User: I have a nanobody designed against a DUF4359 domain-containing protein from Bacillaceae.

Target, possibly one domain of the protein: MKKLMIIGALAIGLIISAQTNPSKGEFVTWAKDQLKSESKNKYVDFGIDLLGEKLISSVTTKQDYVFFSVYEVKALDKQIKVVGVFNHFIPISKK

Starting design: EVQLQASGGGLVQPGGSLRLSCAASGITISSYIMSWYRQAPGKQREVVATIINNNPAVYQDSVEGRFTISRDMAKNTVYLQMNSLKPEDTAVYFCNAFRFGDNPEDYWGQGTQVTVSS

Folding the sequences together gives this model.
């Protein structure tokens, strides 16, 4: 009884994790918001709205692990890794 | 002191070409997201082209295929080649250098006027 309940709970958790693994498009929207929070200029904010999706997509690679994804952004002298899991984005490296 | 000096604007007929230059001093352009913006009278300043790293440049839809942004690292200069110019391209063109991070940096040039008229 306990072993079957544990296996069932793990299976449900894995299914939910796989179904809530965010897309690259969702990552780009999140990343645009992060860049706008750093901007101090209204023209740059509008520029991010206009071309930010193309720009972020061009410097970002996604590694999809079914239950989560890792987004690696290589921009300028920075390499940033962000985990996408349960419909959330968690930065794990800022170098 | 950081300076971005934009030049190369002028008056040109529809279908003509211009090449804008943005000479940078006080920064190394490879360390920044380099962009060209334009602002027509009574309109909001808008980005037209952006280049970062060694990635392919990105363009506003209205100029893609007609404009080309490029860099010369030895001269620390960014260019905008504008071909097949239309009256709608009439604006002041500005060079921008942006760097995100813990200490964000945002630098602007003075702008250079481009006028496309018959």
């Amino acid at each position: 009884m306990k072993k079957l309940m544990i296996i069932g709970a793990l299976a449900i958790g894995l299914i939910i994790s796989a179904q809530t693994n965010p897309s690259k498009g969702e990552f780009v929207t999140w990343a645009k918001d992060q860049l706008k929070s750093e901007s101090k200029n209204k023209y740059v904010d509008f520029g991010i709205d206009l071309l930010g999706e193309k720009l972020i997509s061009s410097v970002t690679t996604k590694q999809d692990y079914v239950f989560f994804s890792v987004y690696e952004v290589k921009a300028l002298d920075k390499q940033i890794k962000v985990v996408g899991v349960f419909n959330h984005f968690i930065p794990i490296s800022k170098k | 002191e950081v300076q971005l000096q934009a030049s190369g604007g002028g008056l040109v007929q529809p279908g003509g070409s211009l090449r804008l230059s943005c000479a940078a001093s006080g920064i190394t352009i490879s360390s920044y997201i380099m962009s060209w913006y334009r602002q027509a009278p009574g309109k909001q300043r808008e980005v037209v082209a952006t280049i970062i790293n060694n990635n392919p440049a990105v363009y506003q839809d209205s100029v893609e295929g007609r404009f080309t942004i490029s860099r010369d690292m030895a001269k620390n200069t960014v260019y905008l080649q504008m071909n097949s110019l239309k009256p709608e391209d009439t604006a002041v063109y500005f060079c921008n250098a942006f760097r995100f991070g813990d200490n964000p940096e945002d630098y602007w040039g003075q702008g250079t006027q481009v006028t496309v008229s018959s």

How does it sit?

Reply: It lies against a mostly helical surface. With residues numbered sequentially, not by an antibody scheme, its framework covers target Tyr43, Phe46, Leu50 and Leu51, while binder Asp61 and Glu64 form salt bridges with target Lys54. CDR1 and CDR2 meet target Leu55 and Leu76, and CDR3 reaches target Leu35, Glu38 and Lys78. All structures and binding effects here are computed estimates, which experiments would have to confirm.

User: What happens in a trial of serine 30 to arginine with isoleucine 52 to serine?

Reply: Predicted affinity decreases sharply. In CDR1, Ser30 only grazes target Leu76, whereas CDR2's Ile52 packs against target Leu55, Ala75 and Leu76. The variant has no reliable pose. Small, polar serine probably suits that hydrophobic patch badly, though arginine may contribute.

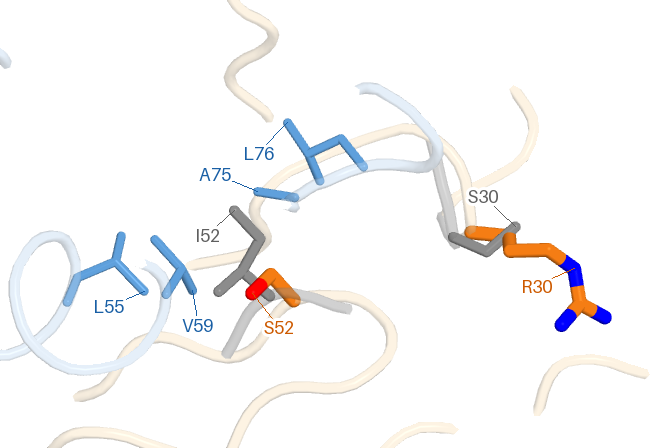
Isoleucine 52 to serine and serine 30 to arginine near target Leu55, Val59, Ala75 and Leu76, with old side chains gray, new ones orange and target residues blue. Each close-up shows one of several predicted models, with close polar atoms joined by dashes; some don't hold up in repeat predictions, and the text doesn't count them.

User: What about threonine 50 to glutamine with phenylalanine 100 to tyrosine?

Reply: This is a much poorer predicted binder. CDR2's Thr50 rests on target Leu55, and CDR3's Phe100 lies among target Leu35, Ala75, Leu76 and Lys78. The variant cannot be placed with confidence. Both mutations bring larger polar side chains to largely nonpolar surroundings, so either could be responsible.

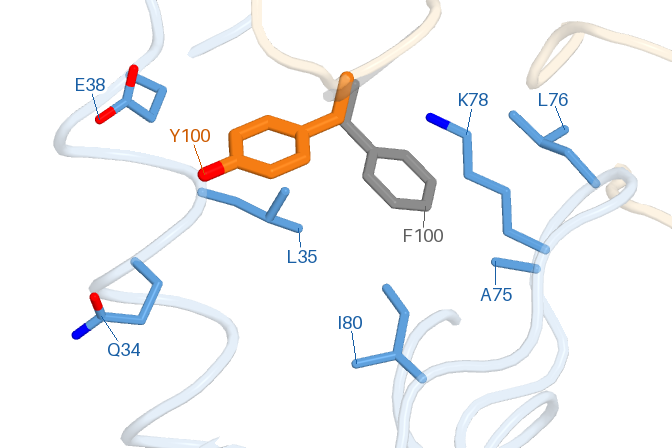
Phenylalanine 100 to tyrosine, with target Leu35, Glu38, Ala75 and Leu76.

User: And phenylalanine 100 to glutamate alone?

Reply: Predicted affinity decreases steeply, and no dependable pose emerges. The likely cost is replacing the ring between the target's leucines with a charge that prefers water.

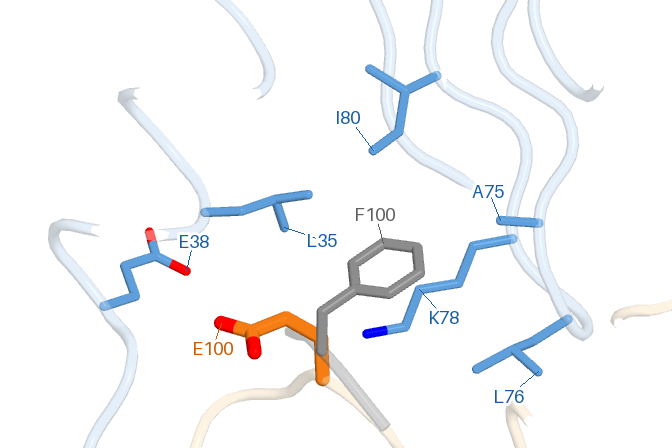
Phenylalanine 100 to glutamate, with target Leu35, Glu38, Leu76 and Lys78.

User: How about valine 58 to leucine with phenylalanine 98 to leucine?

Reply: Predicted affinity is about unchanged. Leu58 in CDR2 keeps valine's packing on target Lys54 and Leu55, and Leu98 in CDR3 keeps the ring's contact with target Val44. Both sites seem to accept another hydrophobic shape. The starting design remains the best design so far.

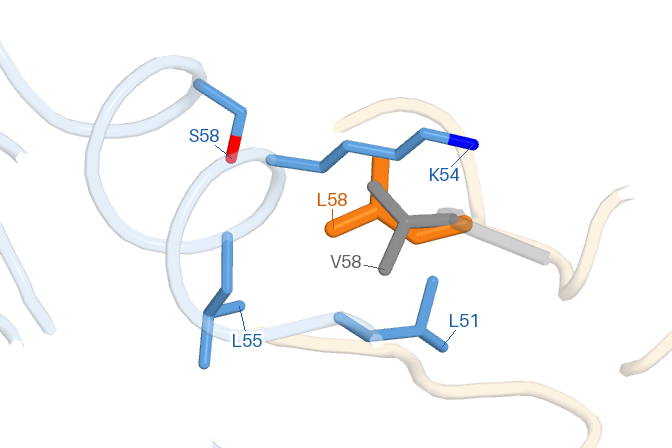
Valine 58 to leucine, with target Leu51, Lys54, Leu55 and Ser58.

User: What does phenylalanine 100 to valine do?

Reply: It gives a poorer predicted binder, with an uncertain pose. Valine is hydrophobic, but probably too short to span target Leu35 and Leu76 as the ring does.

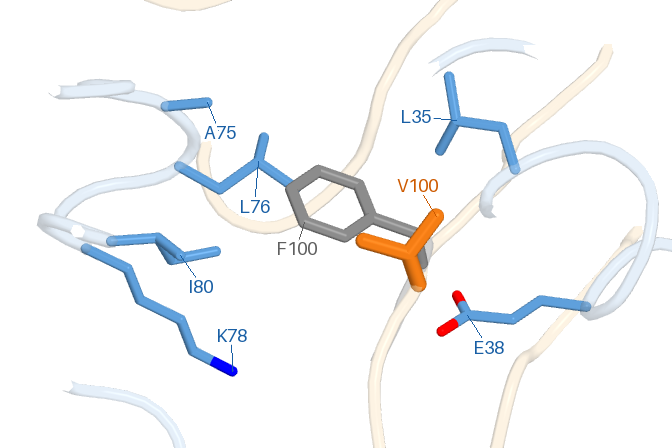
Phenylalanine 100 to valine, with target Leu35, Ala75, Leu76 and Lys78.

User: Asparagine 53 to lysine with tyrosine 59 to glutamate?

Reply: There is a large decrease in predicted affinity. Both sit in CDR2: Asn53 hydrogen-bonds to the backbone of target Lys74 and Leu76, and Tyr59 uses its own backbone to bond with target Lys54. The variant's placement is unresolved. Lysine would struggle to copy asparagine's compact bonding, but this trial cannot separate the mutations.

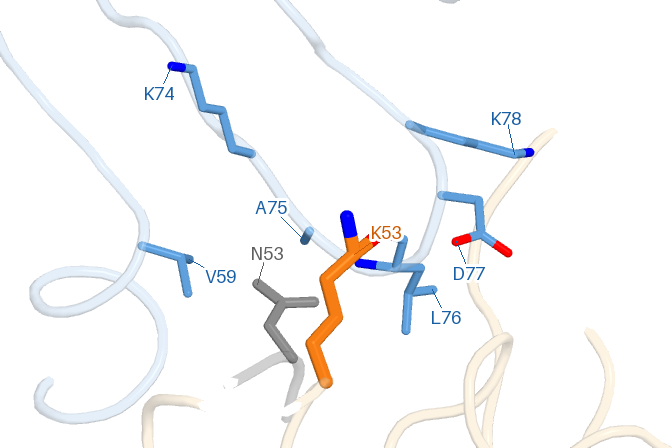
Asparagine 53 to lysine, with target Lys74, Ala75, Leu76 and Asp77.

User: And phenylalanine 100 to lysine?

Reply: The result is a far poorer predicted binder, without a trustworthy pose. Since neither charge works in place of the ring, the hollow by target Leu35 and Leu76 appears to need nonpolar bulk.

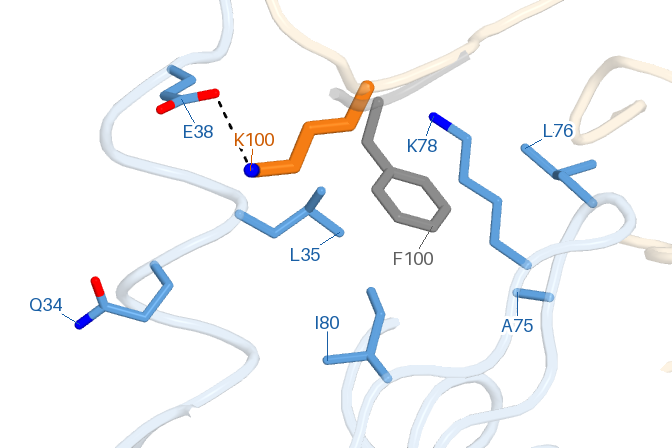
Phenylalanine 100 to lysine, with target Leu35, Glu38, Leu76 and Lys78.

User: What about isoleucine 33 to leucine with glycine 101 to leucine?

Reply: Predicted affinity increases. In CDR1, Leu33 keeps isoleucine's contact with target Leu55 but loses target Leu76. In CDR3, Leu101 retains glycine's backbone hydrogen bond to target Glu38 and adds packing on target Lys78 and Ile80. Binder Asp102 also gains a salt bridge with that lysine. Covering more hydrophobic surface plausibly helps, though neither mutation is isolated. Both carry forward in the best design so far.

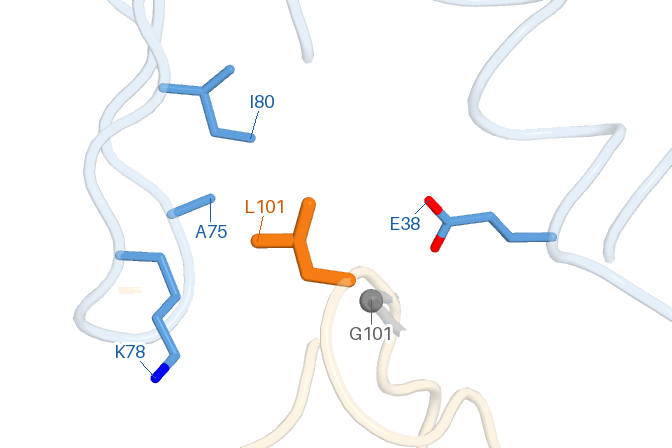
Glycine 101 to leucine, with target Glu38, Ala75, Lys78 and Ile80.

User: From there, serine 31 to arginine with aspartate 102 to alanine?

Reply: That makes a poorer predicted binder. CDR1's Ser31 hardly reaches target Leu76, and arginine merely brushes it and target Asp77. Ala102 gives up the salt bridge with target Lys78 and finds no lasting contact, which may explain the decline.

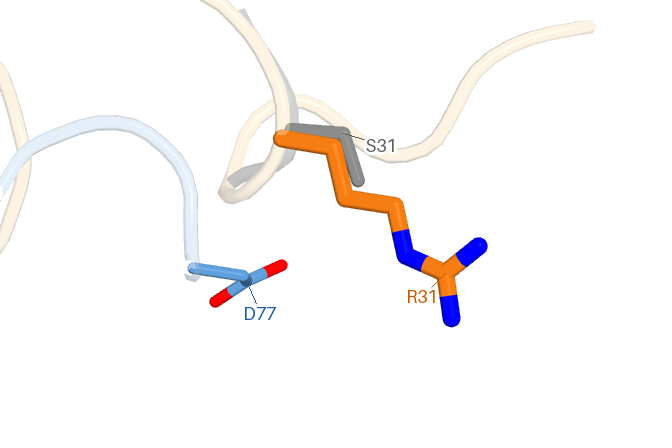
Serine 31 to arginine, with target Asp77.

User: Tyrosine 59 to glutamate with aspartate 106 to histidine?

Reply: Predicted affinity holds roughly steady, and neither mutation is kept. Glu59 preserves the backbone bond to target Lys54, while His106 in CDR3 packs on target Asn41, which aspartate only skims. Glutamate being tolerated here casts suspicion on binder Lys53 in the earlier pairing, although the backgrounds differ.

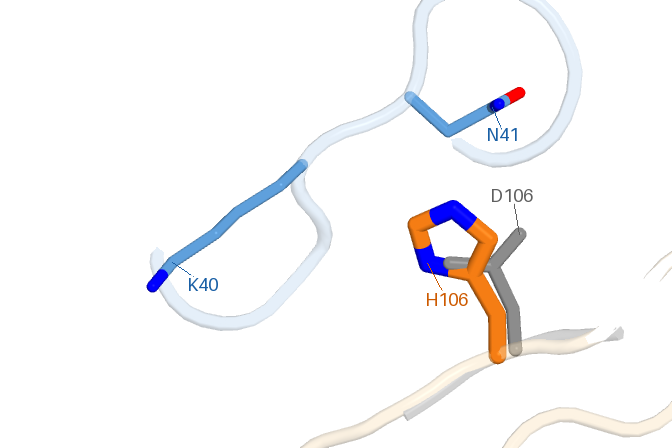
Aspartate 106 to histidine, with target Lys40 and Asn41.

User: What about aspartate 106 to asparagine?

Reply: This is a better predicted binder. Instead of skimming target Asn41, the residue now hydrogen-bonds to the backbone of target Ser39. An amide can donate a hydrogen bond where a carboxylate cannot, which probably helps. Binder Asp102 also picks up a salt bridge with target Lys94. Asn106 joins the best design so far.

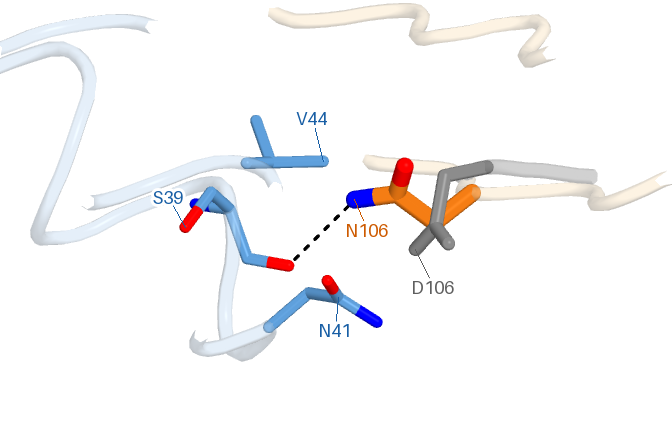
Aspartate 106 to asparagine, with target Ser39, Asn41 and Val44.

User: Threonine 50 to phenylalanine with tyrosine 59 to lysine?

Reply: Predicted affinity decreases greatly. Thr50 lightly touches target Leu51 and Leu55, and Tyr59's backbone bonds to target Lys54, but the variant has no convincing pose. A ring might crowd the target helix, or lysine might repel Lys54.

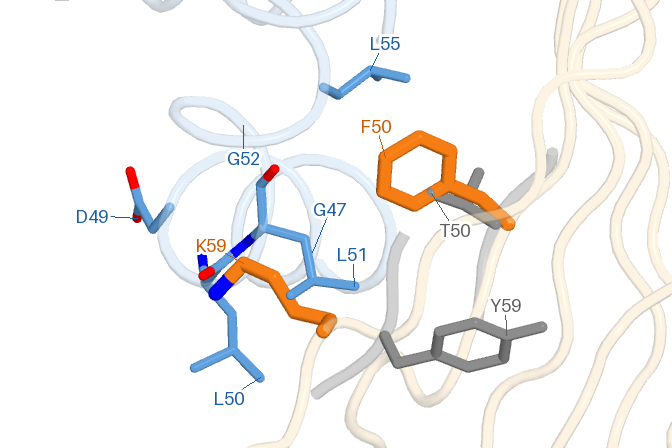
Threonine 50 to phenylalanine and tyrosine 59 to lysine, laid onto the earlier design's pose near target Leu50, Leu51 and Leu55.

User: How about tyrosine 32 to histidine with proline 56 to valine?

Reply: Predicted affinity increases with this pair. CDR1's His32 just grazes target Leu76, as tyrosine does. CDR2's Val56 brushes target Ser58 and Val59, where proline has no stable contact. Binder Val58 regains packing on target Leu55, while binder Asn55 loses its bond to the backbone of target Ser58. These small shifts don't clearly explain the gain. Both mutations enter the best design so far.

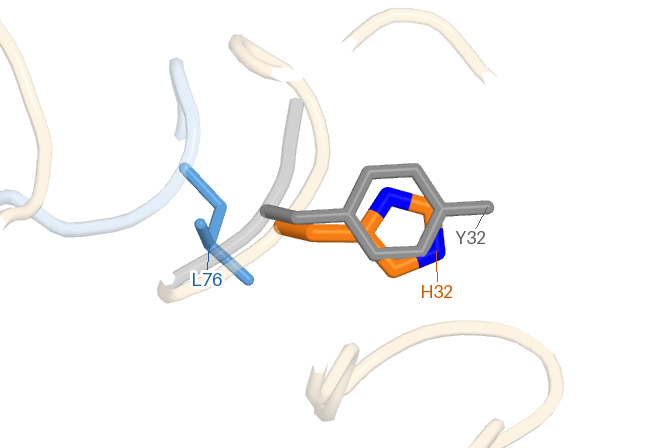
Tyrosine 32 to histidine, with target Leu76.

User: And tyrosine 59 to lysine by itself?

Reply: It is a poorer predicted binder. The backbone bond to target Lys54 survives, but binder Glu64 loses its salt bridge with that residue. A nearby positive charge may disturb the pairing, which would fit glutamate being tolerated. This milder loss suggests that binder Phe50 added to the earlier one.

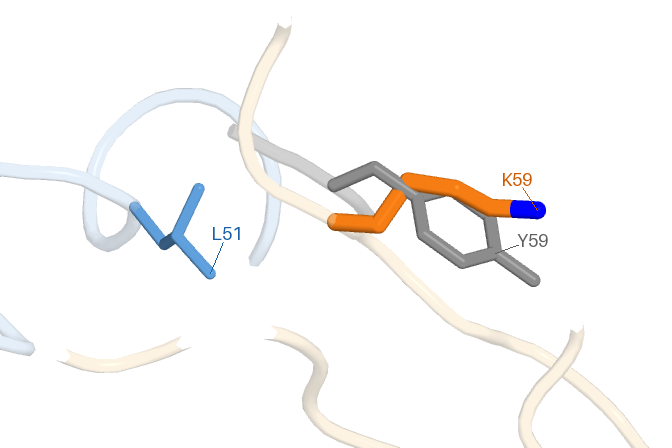
Tyrosine 59 to lysine, with target Leu51.

User: What does phenylalanine 100 to valine do in this background?

Reply: Predicted affinity decreases here too. The ring touches target Leu35, Ala75 and Leu76, whereas valine reaches only Leu35. Binder Leu101 also loses its backbone bond to target Glu38, so the smaller residue seems to anchor the loop less well.

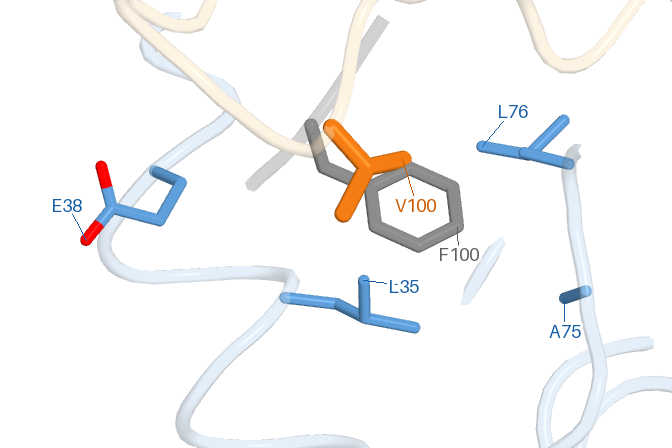
Phenylalanine 100 to valine, with target Leu35, Glu38, Ala75 and Leu76.

User: Leucine 101 to glycine with asparagine 106 to aspartate?

Reply: These reversions make a much poorer predicted binder. Gly101 keeps the backbone bond to target Glu38 but drops the packing on target Lys78 and Ile80. Asp106 loses the bond to target Ser39, and binder Asp102 loses its salt bridge with target Lys78. This supports Leu101 and Asn106 together, without apportioning credit.

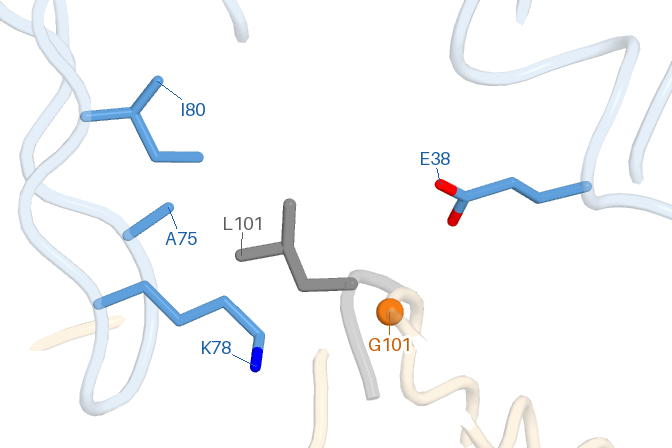
Leucine 101 to glycine, with target Glu38, Ala75, Lys78 and Ile80.

User: Isoleucine 52 to leucine with leucine 101 to histidine?

Reply: Predicted affinity decreases substantially. Leu52 holds target Leu55 and Leu76 but misses Ala75, and binder Asn53 loses its bond to the backbone of target Lys74. His101 still bonds to target Glu38 through its backbone, yet no longer packs on target Lys78 and Ile80. Altered branching, added polarity or both may loosen the fit.

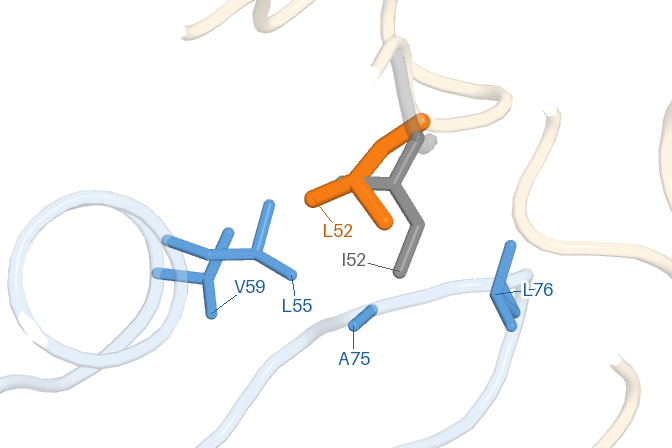
Isoleucine 52 to leucine, with target Leu55, Val59, Ala75 and Leu76.

User: And isoleucine 52 to alanine?

Reply: Alanine gives a poorer predicted binder. Firm packing on target Leu55, Ala75 and Leu76 fades to glancing contact, and binder Phe100 also loses target Ala75. A methyl group apparently underfills this patch.

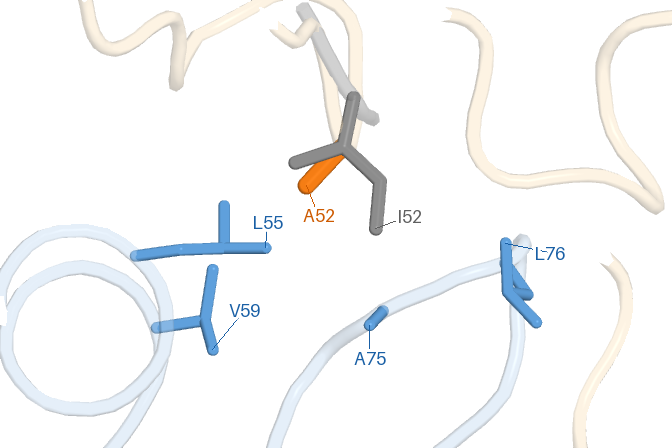
Isoleucine 52 to alanine, with target Leu55, Val59, Ala75 and Leu76.

User: What about phenylalanine 100 to tyrosine alone?

Reply: Predicted affinity decreases. Tyrosine keeps target Leu35 but trades Ala75 and Leu76 for Gln34 and Glu38, and binder Leu101 loses its backbone bond to that glutamate. The hydroxyl probably steers the ring toward more polar surroundings.

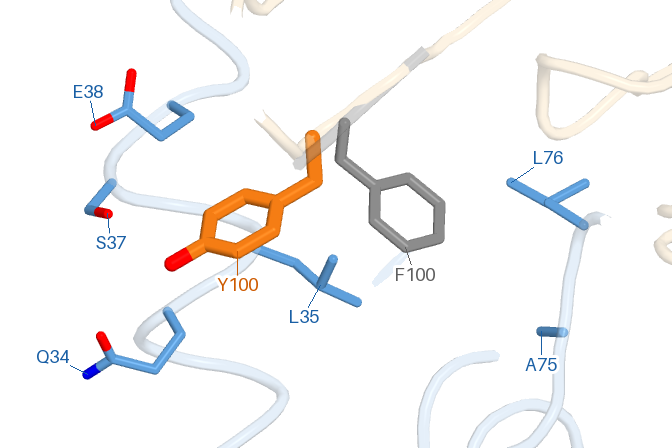
Phenylalanine 100 to tyrosine, with target Gln34, Leu35, Glu38, Ala75 and Leu76.

User: Which design comes out best overall?

Reply: The one carrying His32, Leu33, Val56, Leu101 and Asn106. It is a far better predicted binder than the start, with a moderately confident modelled interface.

Final design: EVQLQASGGGLVQPGGSLRLSCAASGITISSHLMSWYRQAPGKQREVVATIINNNVAVYQDSVEGRFTISRDMAKNTVYLQMNSLKPEDTAVYFCNAFRFLDNPENYWGQGTQVTVSS

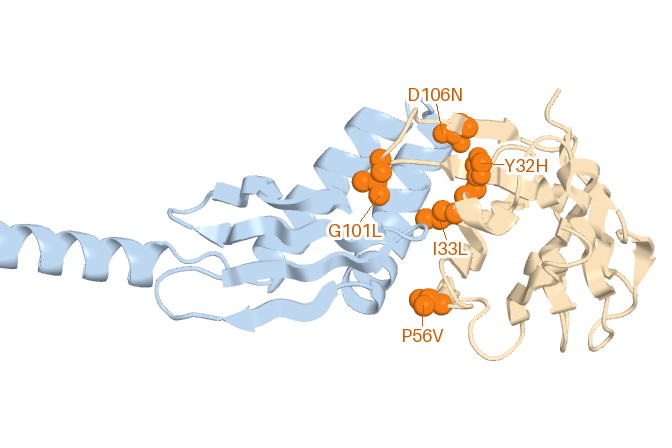
The whole final complex, with the target pale blue, the binder pale orange and side chains that differ from the start as orange spheres.

User: So what does this target want from a binder?

Reply: The predictions favor well-fitted hydrophobic side chains around target Leu35, Leu55, Ala75 and Leu76, especially binder Phe100 and Ile52. They also favor leucine at binder position 101, against target Lys78 and Ile80, though that evidence comes from paired mutations. The framework covers target Tyr43 through Leu51 but goes untested.

Around this core, the modelled interface uses binder amides, Asn53 and Asn106, to bond with the target's backbone, and binder acids, Asp61, Glu64 and Asp102, to meet target Lys54 and Lys78.

On the binder, the predictions argue against charge, a hydroxyl or a short side chain at position 100, shrinking position 52, and lysine at 59. Less certainly, they discourage enlarging Thr50, replacing Asn53 or removing the charge of Asp102.